The starting design was an antibody Fv modelled against a YCII-related domain-containing protein from Solirubrobacterales, where it lay across a helix and the loop that follows it. All structures and binding outcomes described here came from computational prediction, and none from experiment.

Target sequence: MPSFLFSFRAPRDYAPTADTRADWNGFFQGLSPHLEDIGNPIFSRQSVGETGGATVLGGYTLINAGSLEEARELAAGCPLVTRGGGVEIGEITPLSEMPGATRAGSQTTTA

Starting design: VH: EVQLVQSGAEVKKPGASVKVSCKASGYNIERQFLYWVRQAPGQGLEWIGEIAAQYDMINFNEKFKSRATLTVDTSTSTAYLELSSLRSEDTAVYYCARFARKSYWGQGTLVTVSS VL: DIQMTQSPSSLSASVGDRVTITCKASQNINIKLAWFQQKPGKAPKGLIYSASKLYSGVPSRFSGSGSGTDFTLTISSLQPEDFATYYCQQYYPQTSTFGQGTKVEIK

Predicted structure:
């Protein structure tokens, strides 16, 4: 089952409130069977190179899902989506599946 | 290897409190929801609540909210369920659980409340 | 408050039979439904999450379907080790509820 990064993109003026905390609680609870790592909020940021945009890096979560489309559906409940932010979703590529990679099985007895 | 190991059986009188422990190994306990579920003799499963210590997020079944406390001690990788004002109907096996690629359950803790 | 109702409460079947258990939610829970198996004296074991996705290591004879309010667990060819009680669980945001359970007995 593939793993996905949810990179949370917050508006620059985003401020936590009691209502946002309740919404995040519901969001994470609904992710629970997919949740590999609930992740961390990110409040301190710097950039090197081109990373610009209307939103900033606000945190991350690691999940498992059957497809990128399922991961999109899971992300739709993120509290940032209705608050001028969103979720950037990346499917994590195992190093053994990198372009040009040789399968590690050639060095094992399993052929 | 993920394991959840719970404290031993308890016998309590009505009105007392019980504190059940759940020691996690093989992962970082604070980075996941940990669930508490109970099962009275001959009955089905009943959700008590859940905790994600990383964000101090706690959800309760309303039935237990006034009597249950969920905590995590990250230094010992141990979660706790404390249930106060015990009654005979609180007699049950109490489970901790974590859900991810697999479901991981503790072995259960029998709590008996009798006069 | 979301109620989960399972049917039937118990059933008896032979090895090799196709077994179907249903679970109904009192309101729309999308696909936020899990299935668990519990053998006597043991902790429950997760089978299905998100209505249709198998937990790792669960045999492919188990399958789940449904969305909204009506959900089904199917065992395509019952094995001797499948006698157990089966529970559905909703986990729609900030609440969770189990069904009453379905006992499957092997003849």
């Amino acid at each position: 089952m593939p793993s996905f990064l949810f990179s949370f993109r917050a508006p620059r003026d985003y401020a936590p409130t009691a209502d946002t905390r309740a919404d995040w609680n519901g969001f994470f609870q609904g992710l629970s069977p997919h949740l590999e790592d609930i992740g961390n909020p990110i409040f301190s940021r710097q950039s090197v190179g081109e990373t610009g945009g209307a939103t900033v890096l606000g945190g991350y979560t690691l999940i498992n899902a059957g497809s990128l489309e399922e991961a999109r559906e899971l992300a739709a409940g993120c509290p940032l989506v209705t608050r001028g932010g969103g979720v950037e979703i990346g499917e994590i590529t195992p190093l053994s599946e990198m372009p040009g990679a040789t399968r590690a099985g050639s060095q094992t007895t399993t052929a | 290897e993920v394991q959840l190991v719970q404290s031993g059986a308890e016998v309590k009188k009505p009105g007392a409190s019980v504190k059940v422990s759940c020691k996690a190994s093989g992962y970082n306990i604070e980075r996941q929801f940990l669930y508490w579920v109970r099962q009275a003799p001959g009955q089905g499963l009943e959700w008590i609540g859940e905790i994600a210590a990383q964000y101090d997020m706690i959800n309760f079944n309303e039935k237990f909210k006034s009597r249950a406390t969920l905590t995590v001690d990250t230094s010992t990788s141990t979660a706790y369920l404390e249930l106060s004002s015990l009654r005979s109907e609180d007699t049950a096996v109490y489970y901790c659980a974590r859900f991810a690629r697999k479901s991981y359950w503790g072995q259960g803790t029998l709590v008996t409340v009798s006069s | 408050d979301i109620q989960m109702t399972q049917s039937p409460s118990s059933l008896s079947a032979s090895v090799g039979d196709r077994v179907t258990i249903t679970c109904k939610a009192s309101q729309n829970i999308n696909i936020k439904l899990a299935w668990f198996q519990q053998k006597p004296g043991k902790a429950p074991k997760g089978l299905i999450y998100s209505a249709s996705k198998l937990y790792s290591g669960v045999p492919s004879r188990f399958s789940g379907s449904g969305s909204g309010t009506d959900f089904t667990l199917t065992i395509s060819s019952l094995q001797p080790e499948d006698f157990a009680t089966y529970y559905c669980q909703q986990y729609y945001p900030q609440t969770s509820t189990f069904g009453q359970g379905t006992k499957v007995e092997i003849k």

Residues are numbered sequentially along each chain; those marked heavy or light belong to the antibody, and all others to the target. Heavy R31, Q54 and Y55 met the target loop from D37 to P41, while heavy F33 and M57 covered the helix around F28. Both chains offered hydrogen bonds to Q29, and light Y49 and Y91 lay against the helix end at P33.

The first candidate was heavy R31->Y, in CDR-H1. The arginine had formed a salt bridge with D37, hydrogen bonds to N40 and Y60, and a backbone-to-backbone bond with I38. The change was predicted to weaken binding greatly, and the starting design remained the incumbent. No reliable pose emerged, but the loss of a positive charge beside acidic D37 was a plausible cause.

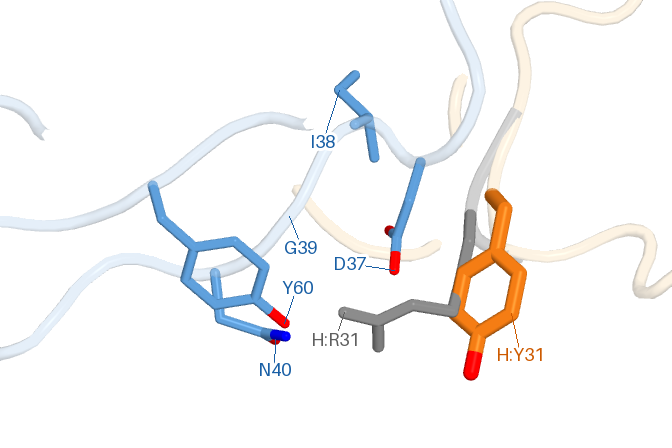
Heavy R31->Y beside target D37, I38, N40 and Y60, with the old side chain gray, the new one orange and target residues blue. These views use one predicted model apiece and draw its polar contacts as dashes; the text counts only contacts that most of the models share.

Heavy A52->K altered a CDR-H2 alanine that had only grazed I38. The calculation strongly disfavored it. The antibody could not be placed with confidence, so any explanation was tentative: a long, charged side chain may have fitted poorly against the hydrophobic isoleucine.

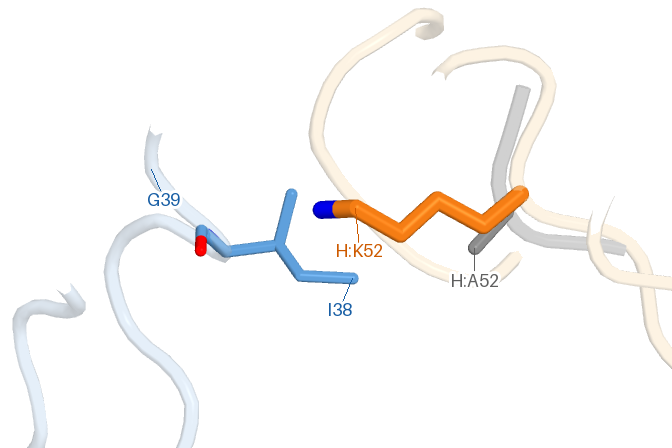
Heavy A52->K, laid onto the earlier design's pose, near target I38 and G39.

Next came heavy R31->G + light S50->K, replacing the arginine paired with D37 and a CDR-L2 serine hydrogen-bonded to H34. This candidate was predicted to be severely damaging and yielded no dependable pose. Removing the arginine's charge and reach may again have been responsible, although the lysine could have contributed.

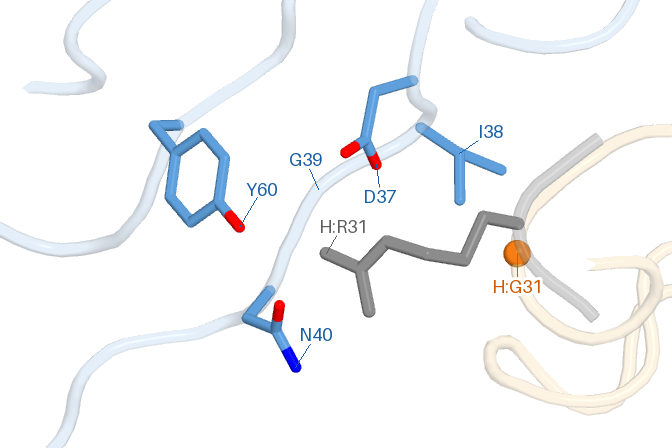
Heavy R31->G, superimposed on the earlier design's pose, with target D37, I38, N40 and Y60.

Heavy Y55->D + light S50->H changed the same serine along with a CDR-H2 tyrosine, which had rested against F28, I38, N40 and P41 and bonded to R21 through its backbone. The pair was far inferior by the score, and its placement was uncertain. A short, charged aspartate seemed a poor substitute for a ring covering a largely nonpolar patch, but neither change was tested alone.

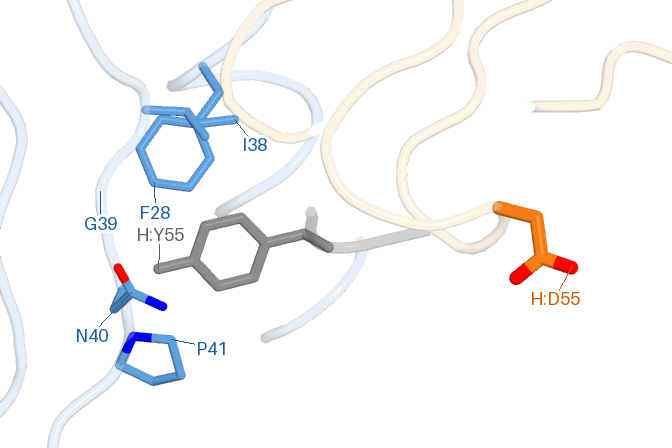
Heavy Y55->D, laid onto the earlier design's pose, among target F28, I38, N40 and P41.

In heavy R101->H + light S50->F, the serine beside H34 was changed together with a CDR-H3 arginine. That arginine had made a salt bridge with E36, hydrogen-bonded to S3 and the M1 backbone, and touched N64. The combination was predicted to be tolerated, without displacing the incumbent. The histidine only brushed P33, whereas the phenylalanine settled against G30, H34 and L74. Light K32 lost its bond to G30, and light Y91 its contact with P33. Either the new packing offset the losses, or the arginine's polar contacts had been worth little.

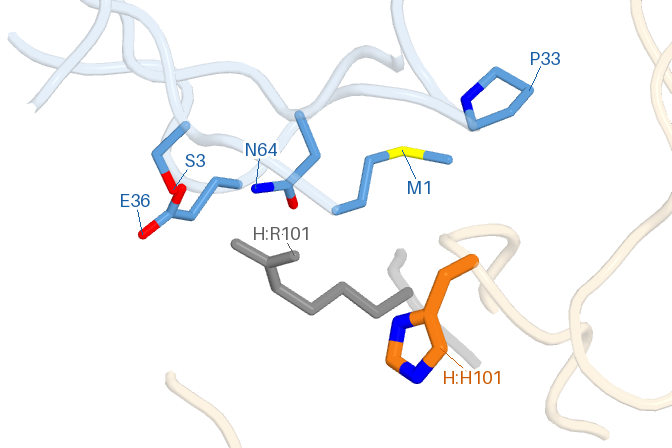
Heavy R101->H with target M1, S3, P33, E36 and N64.

Heavy N59->Q lengthened a CDR-H2 side chain that had hydrogen-bonded to N25 on the helix. Binding was predicted to diminish. The glutamine made only glancing contact with N25 and Q29, and a new bond from heavy Y55 to the N40 backbone did not compensate. The extra methylene probably carried the amide out of position for its partner.

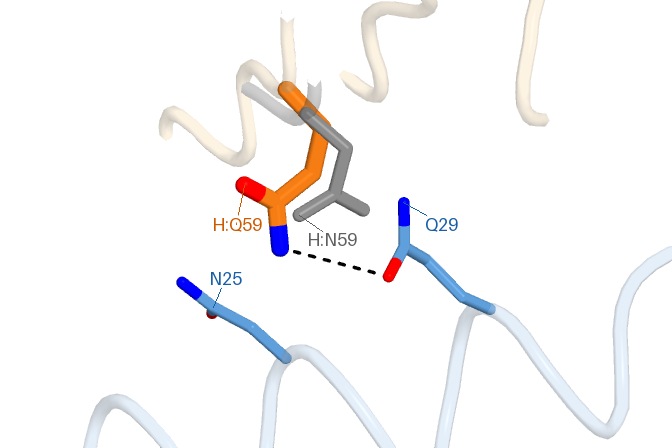
Heavy N59->Q beside target N25 and Q29.

Light S50->A removed the hydroxyl that had bonded to H34. The calculation was essentially indifferent, and the starting design stayed. Alanine scarcely reached H34, and the bonds from heavy R101 to M1 and from light Q94 to Q29 also disappeared. The serine's hydrogen bond thus appeared dispensable, as such bonds often are when water can substitute.

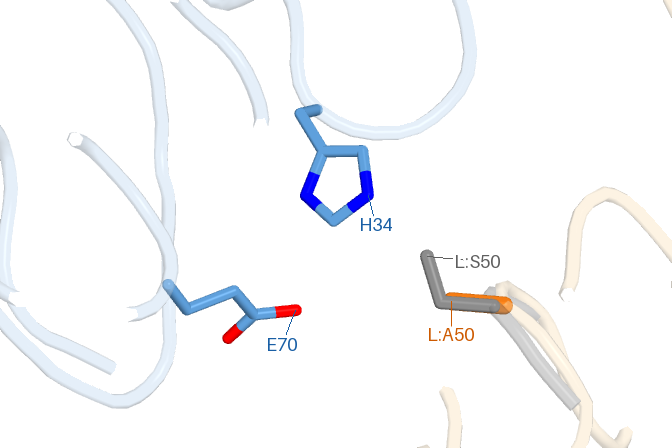
Light S50->A near target H34 and E70.

Light P93->K replaced a CDR-L3 proline that had lain against G26. It was predicted to strengthen binding, and this candidate became the incumbent. The contacts did not explain why: the lysine merely skimmed G26 and Q29, and light Q94 lost its bond to the A22 backbone. Release of proline's constraint on the loop was one possibility.

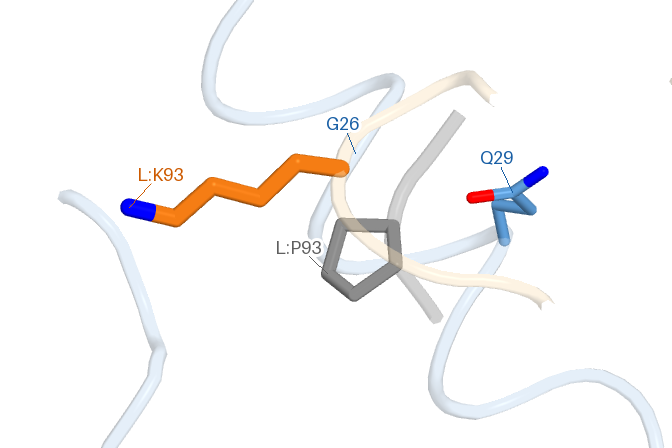
Light P93->K beside target G26 and Q29.

On that background, light Y91->K + light T95->Y changed CDR-L3 further. The tyrosine had covered G30 and P33, and the threonine's backbone had bonded to Q29. The calculation disfavored the pair, which was dropped. The new lysine hardly touched Q29, and the new tyrosine found no stable partner. Heavy-chain contacts shifted too: among other differences, heavy Q54 traded packing on I38 for bonds to D37 and N40, and heavy R31 lost its bond to N40. Uncovering P33 or loosening the hold on Q29 could each have accounted for the result.

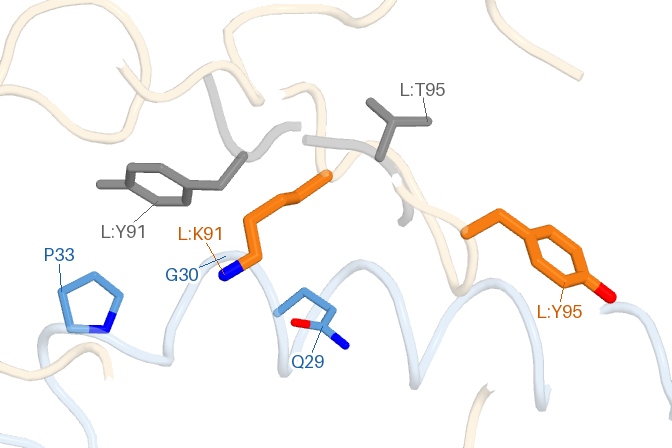
Light Y91->K + light T95->Y with target Q29, G30 and P33.

Heavy R101->P removed the CDR-H3 arginine, which in the incumbent still paired with E36, bonded to the M1 backbone and touched N64. The change was predicted to be advantageous and was carried forward with light K93. Proline itself made only faint contact with N64, but neighboring heavy A100 now packed against P33, and the light K93 backbone bonded to Q29. Since histidine here, alongside another change, had brought no gain, the benefit may have come from proline shaping the loop more than from removing the charge.

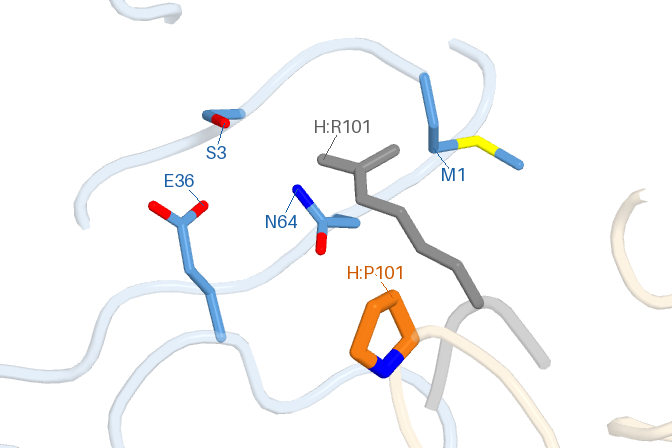
Heavy R101->P with target M1, S3, E36 and N64.

Light Q94->N shortened a CDR-L3 residue that had leaned on A22 and N25 and bonded to Q29 through its backbone. Predicted binding was about the same, so the glutamine stayed. Asparagine preserved the Q29 bond and exchanged the packing for a hydrogen bond to the A22 backbone, while the heavy I58 backbone gained one to N25. The trade appeared to be an even one.

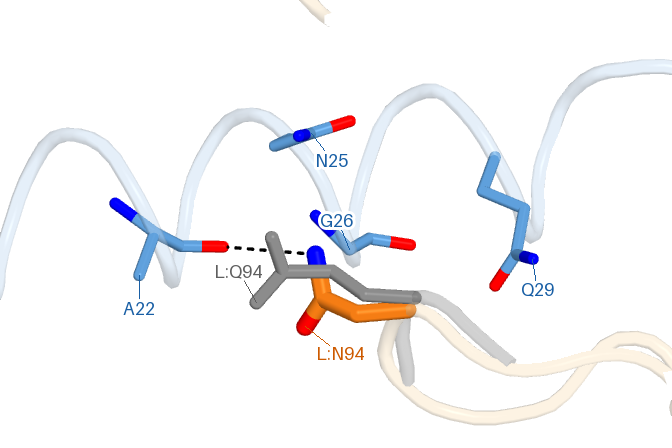
Light Q94->N near target A22, N25, G26 and Q29.

Heavy Q54->N shortened a CDR-H2 glutamine that had contacted I38 and hydrogen-bonded to the G39 backbone. By the score, it was level with the incumbent, which was retained. Asparagine kept both interactions and added a bond to N40; heavy Y55 also bonded to the N40 backbone, and heavy F33 reached S32 and L35. Light K93, however, lost its bond to Q29. Additional contacts evidently did not guarantee stronger predicted binding.

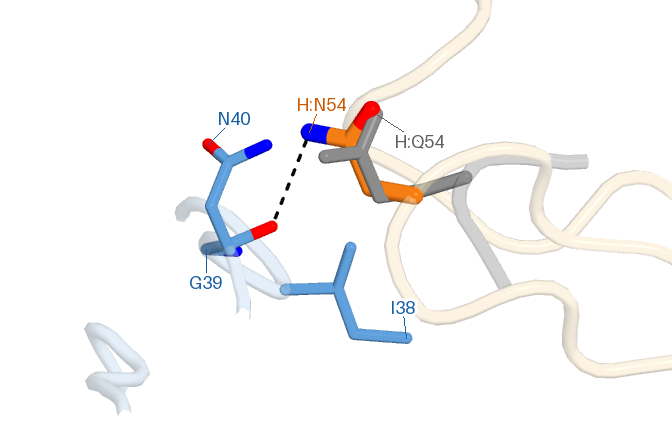
Heavy Q54->N beside target I38, G39 and N40.

Light Y49->F took the hydroxyl from a framework tyrosine lying against P33 and H34. It was predicted to be tolerated but was not adopted. Phenylalanine covered the same residues, suggesting that the ring supplied what this position contributed.

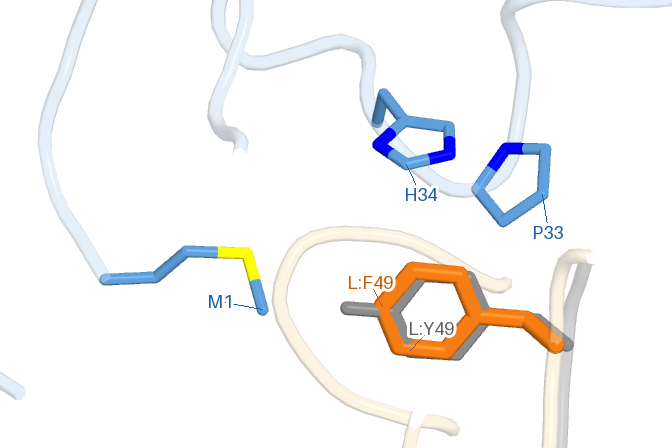
Light Y49->F with target M1, P33 and H34.

Heavy R31->Y was then tried on the current incumbent, where the arginine still engaged D37, I38, N40 and Y60. It was predicted to weaken binding, though less drastically than in the starting design, and the arginine was kept. This time a pose could be examined. Tyrosine retained the packing against D37 and the backbone bond with I38, but lost the salt bridge and the bonds to N40 and Y60; heavy Q54 also let go of G39. The comparison suggested that bulk alone could not replace a flexible, positively charged donor.

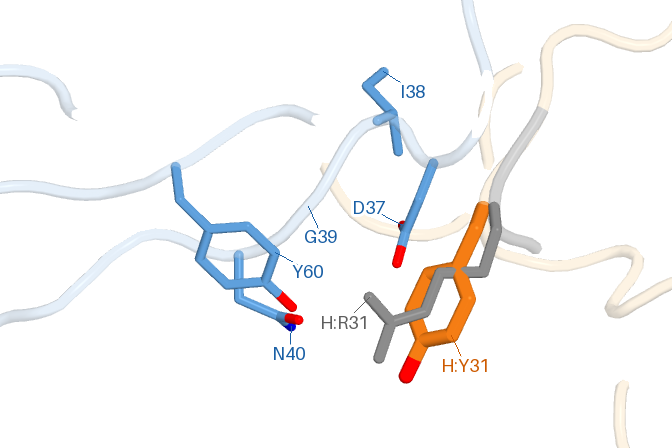
Heavy R31->Y among target D37, I38, G39, N40 and Y60.

Heavy R31->K + heavy A52->V replaced that same arginine and the alanine at the edge of I38. The calculation rated the pair about equal to the incumbent, which stood. Lysine preserved the D37 salt bridge and the bonds to I38 and N40, though not to Y60, and valine packed against I38. Heavy M57 gained contact with R21, while heavy Y35 lost its packing on S32 and heavy Q54 its bond to G39. The result was consistent with a need for positive charge near D37 and a compact nonpolar residue near I38, although opposing effects could have cancelled.

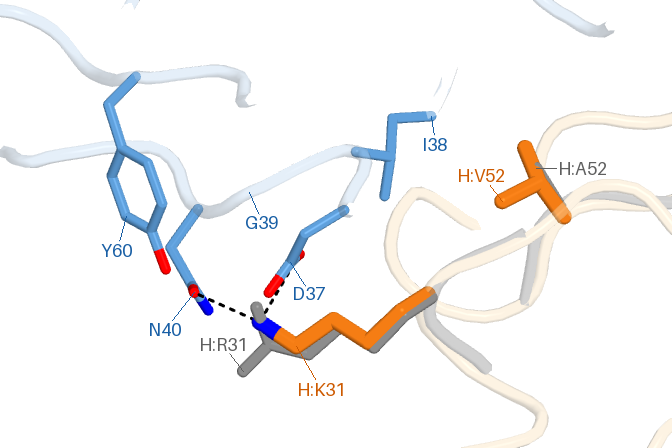
Heavy R31->K + heavy A52->V with target D37, I38, N40 and Y60.

Heavy F33->W + heavy F99->S enlarged a CDR-H1 ring that had rested on F28 and Q29, and removed a CDR-H3 ring that had scarcely met P33. Together they were predicted to boost binding, and both were kept. Tryptophan maintained the old packing, extended it to S32 and hydrogen-bonded to the F28 backbone, while serine sat against P33. Heavy M57 gained contact with R21, and heavy Y35 lost its hold on S32. The indole offered a broader face and a donor that phenylalanine lacks, and the smaller serine may have made room for it, but neither change could be credited separately.

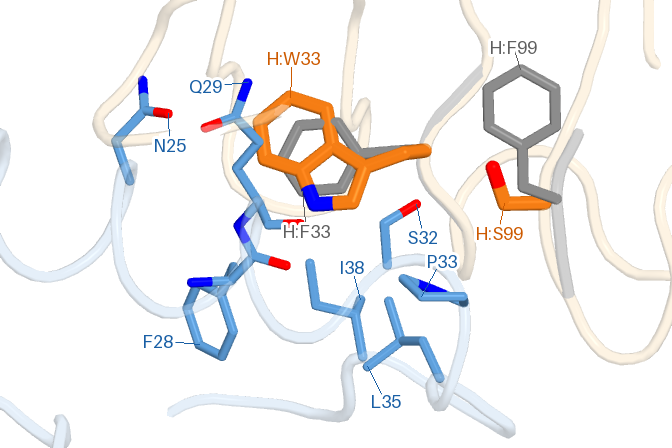
Heavy F33->W + heavy F99->S with target F28, Q29, S32 and P33.

That candidate was the best overall, carrying light P93->K + heavy R101->P + heavy F33->W + heavy F99->S. It was far superior to the starting design by the score, and its interface was modelled with confidence.

Final design: VH: EVQLVQSGAEVKKPGASVKVSCKASGYNIERQWLYWVRQAPGQGLEWIGEIAAQYDMINFNEKFKSRATLTVDTSTSTAYLELSSLRSEDTAVYYCARSAPKSYWGQGTLVTVSS VL: DIQMTQSPSSLSASVGDRVTITCKASQNINIKLAWFQQKPGKAPKGLIYSASKLYSGVPSRFSGSGSGTDFTLTISSLQPEDFATYYCQQYYKQTSTFGQGTKVEIK

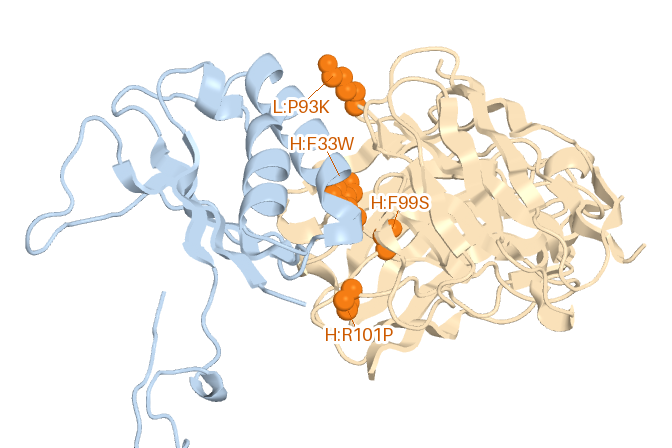
The whole final complex, with the target pale blue, the binder pale orange and side chains that differ from the start shown as orange spheres.

Taken together, the predictions favored a binder that held both the target loop and the helix before it. At the loop, they favored a long, positive side chain at heavy 31 facing D37 and N40: arginine, or lysine as tested alongside heavy V52. They also supported keeping heavy 52 small and nonpolar, and heavy 55 aromatic over F28, I38 and P41, although the latter rested on a paired change. Along the helix, they favored tryptophan at heavy 33 together with serine at heavy 99, the short amide of heavy N59 at N25, and CDR-L3 backbone bonds to Q29, with aromatic rings retained at light 49 and 91 around P33. Proline at heavy 101 and lysine at light 93 were preferred despite little side-chain contact, perhaps for their effects on loop shape.

There was latitude for alanine at light 50, phenylalanine at light 49, and asparagine at heavy 54 or light 94. The predictions argued against removing the charge at heavy 31, placing lysine at heavy 52 or lengthening heavy 59 and, less certainly because the changes came in pairs, against charged replacements for heavy Y55 or light Y91 and a bulky ring at light 95.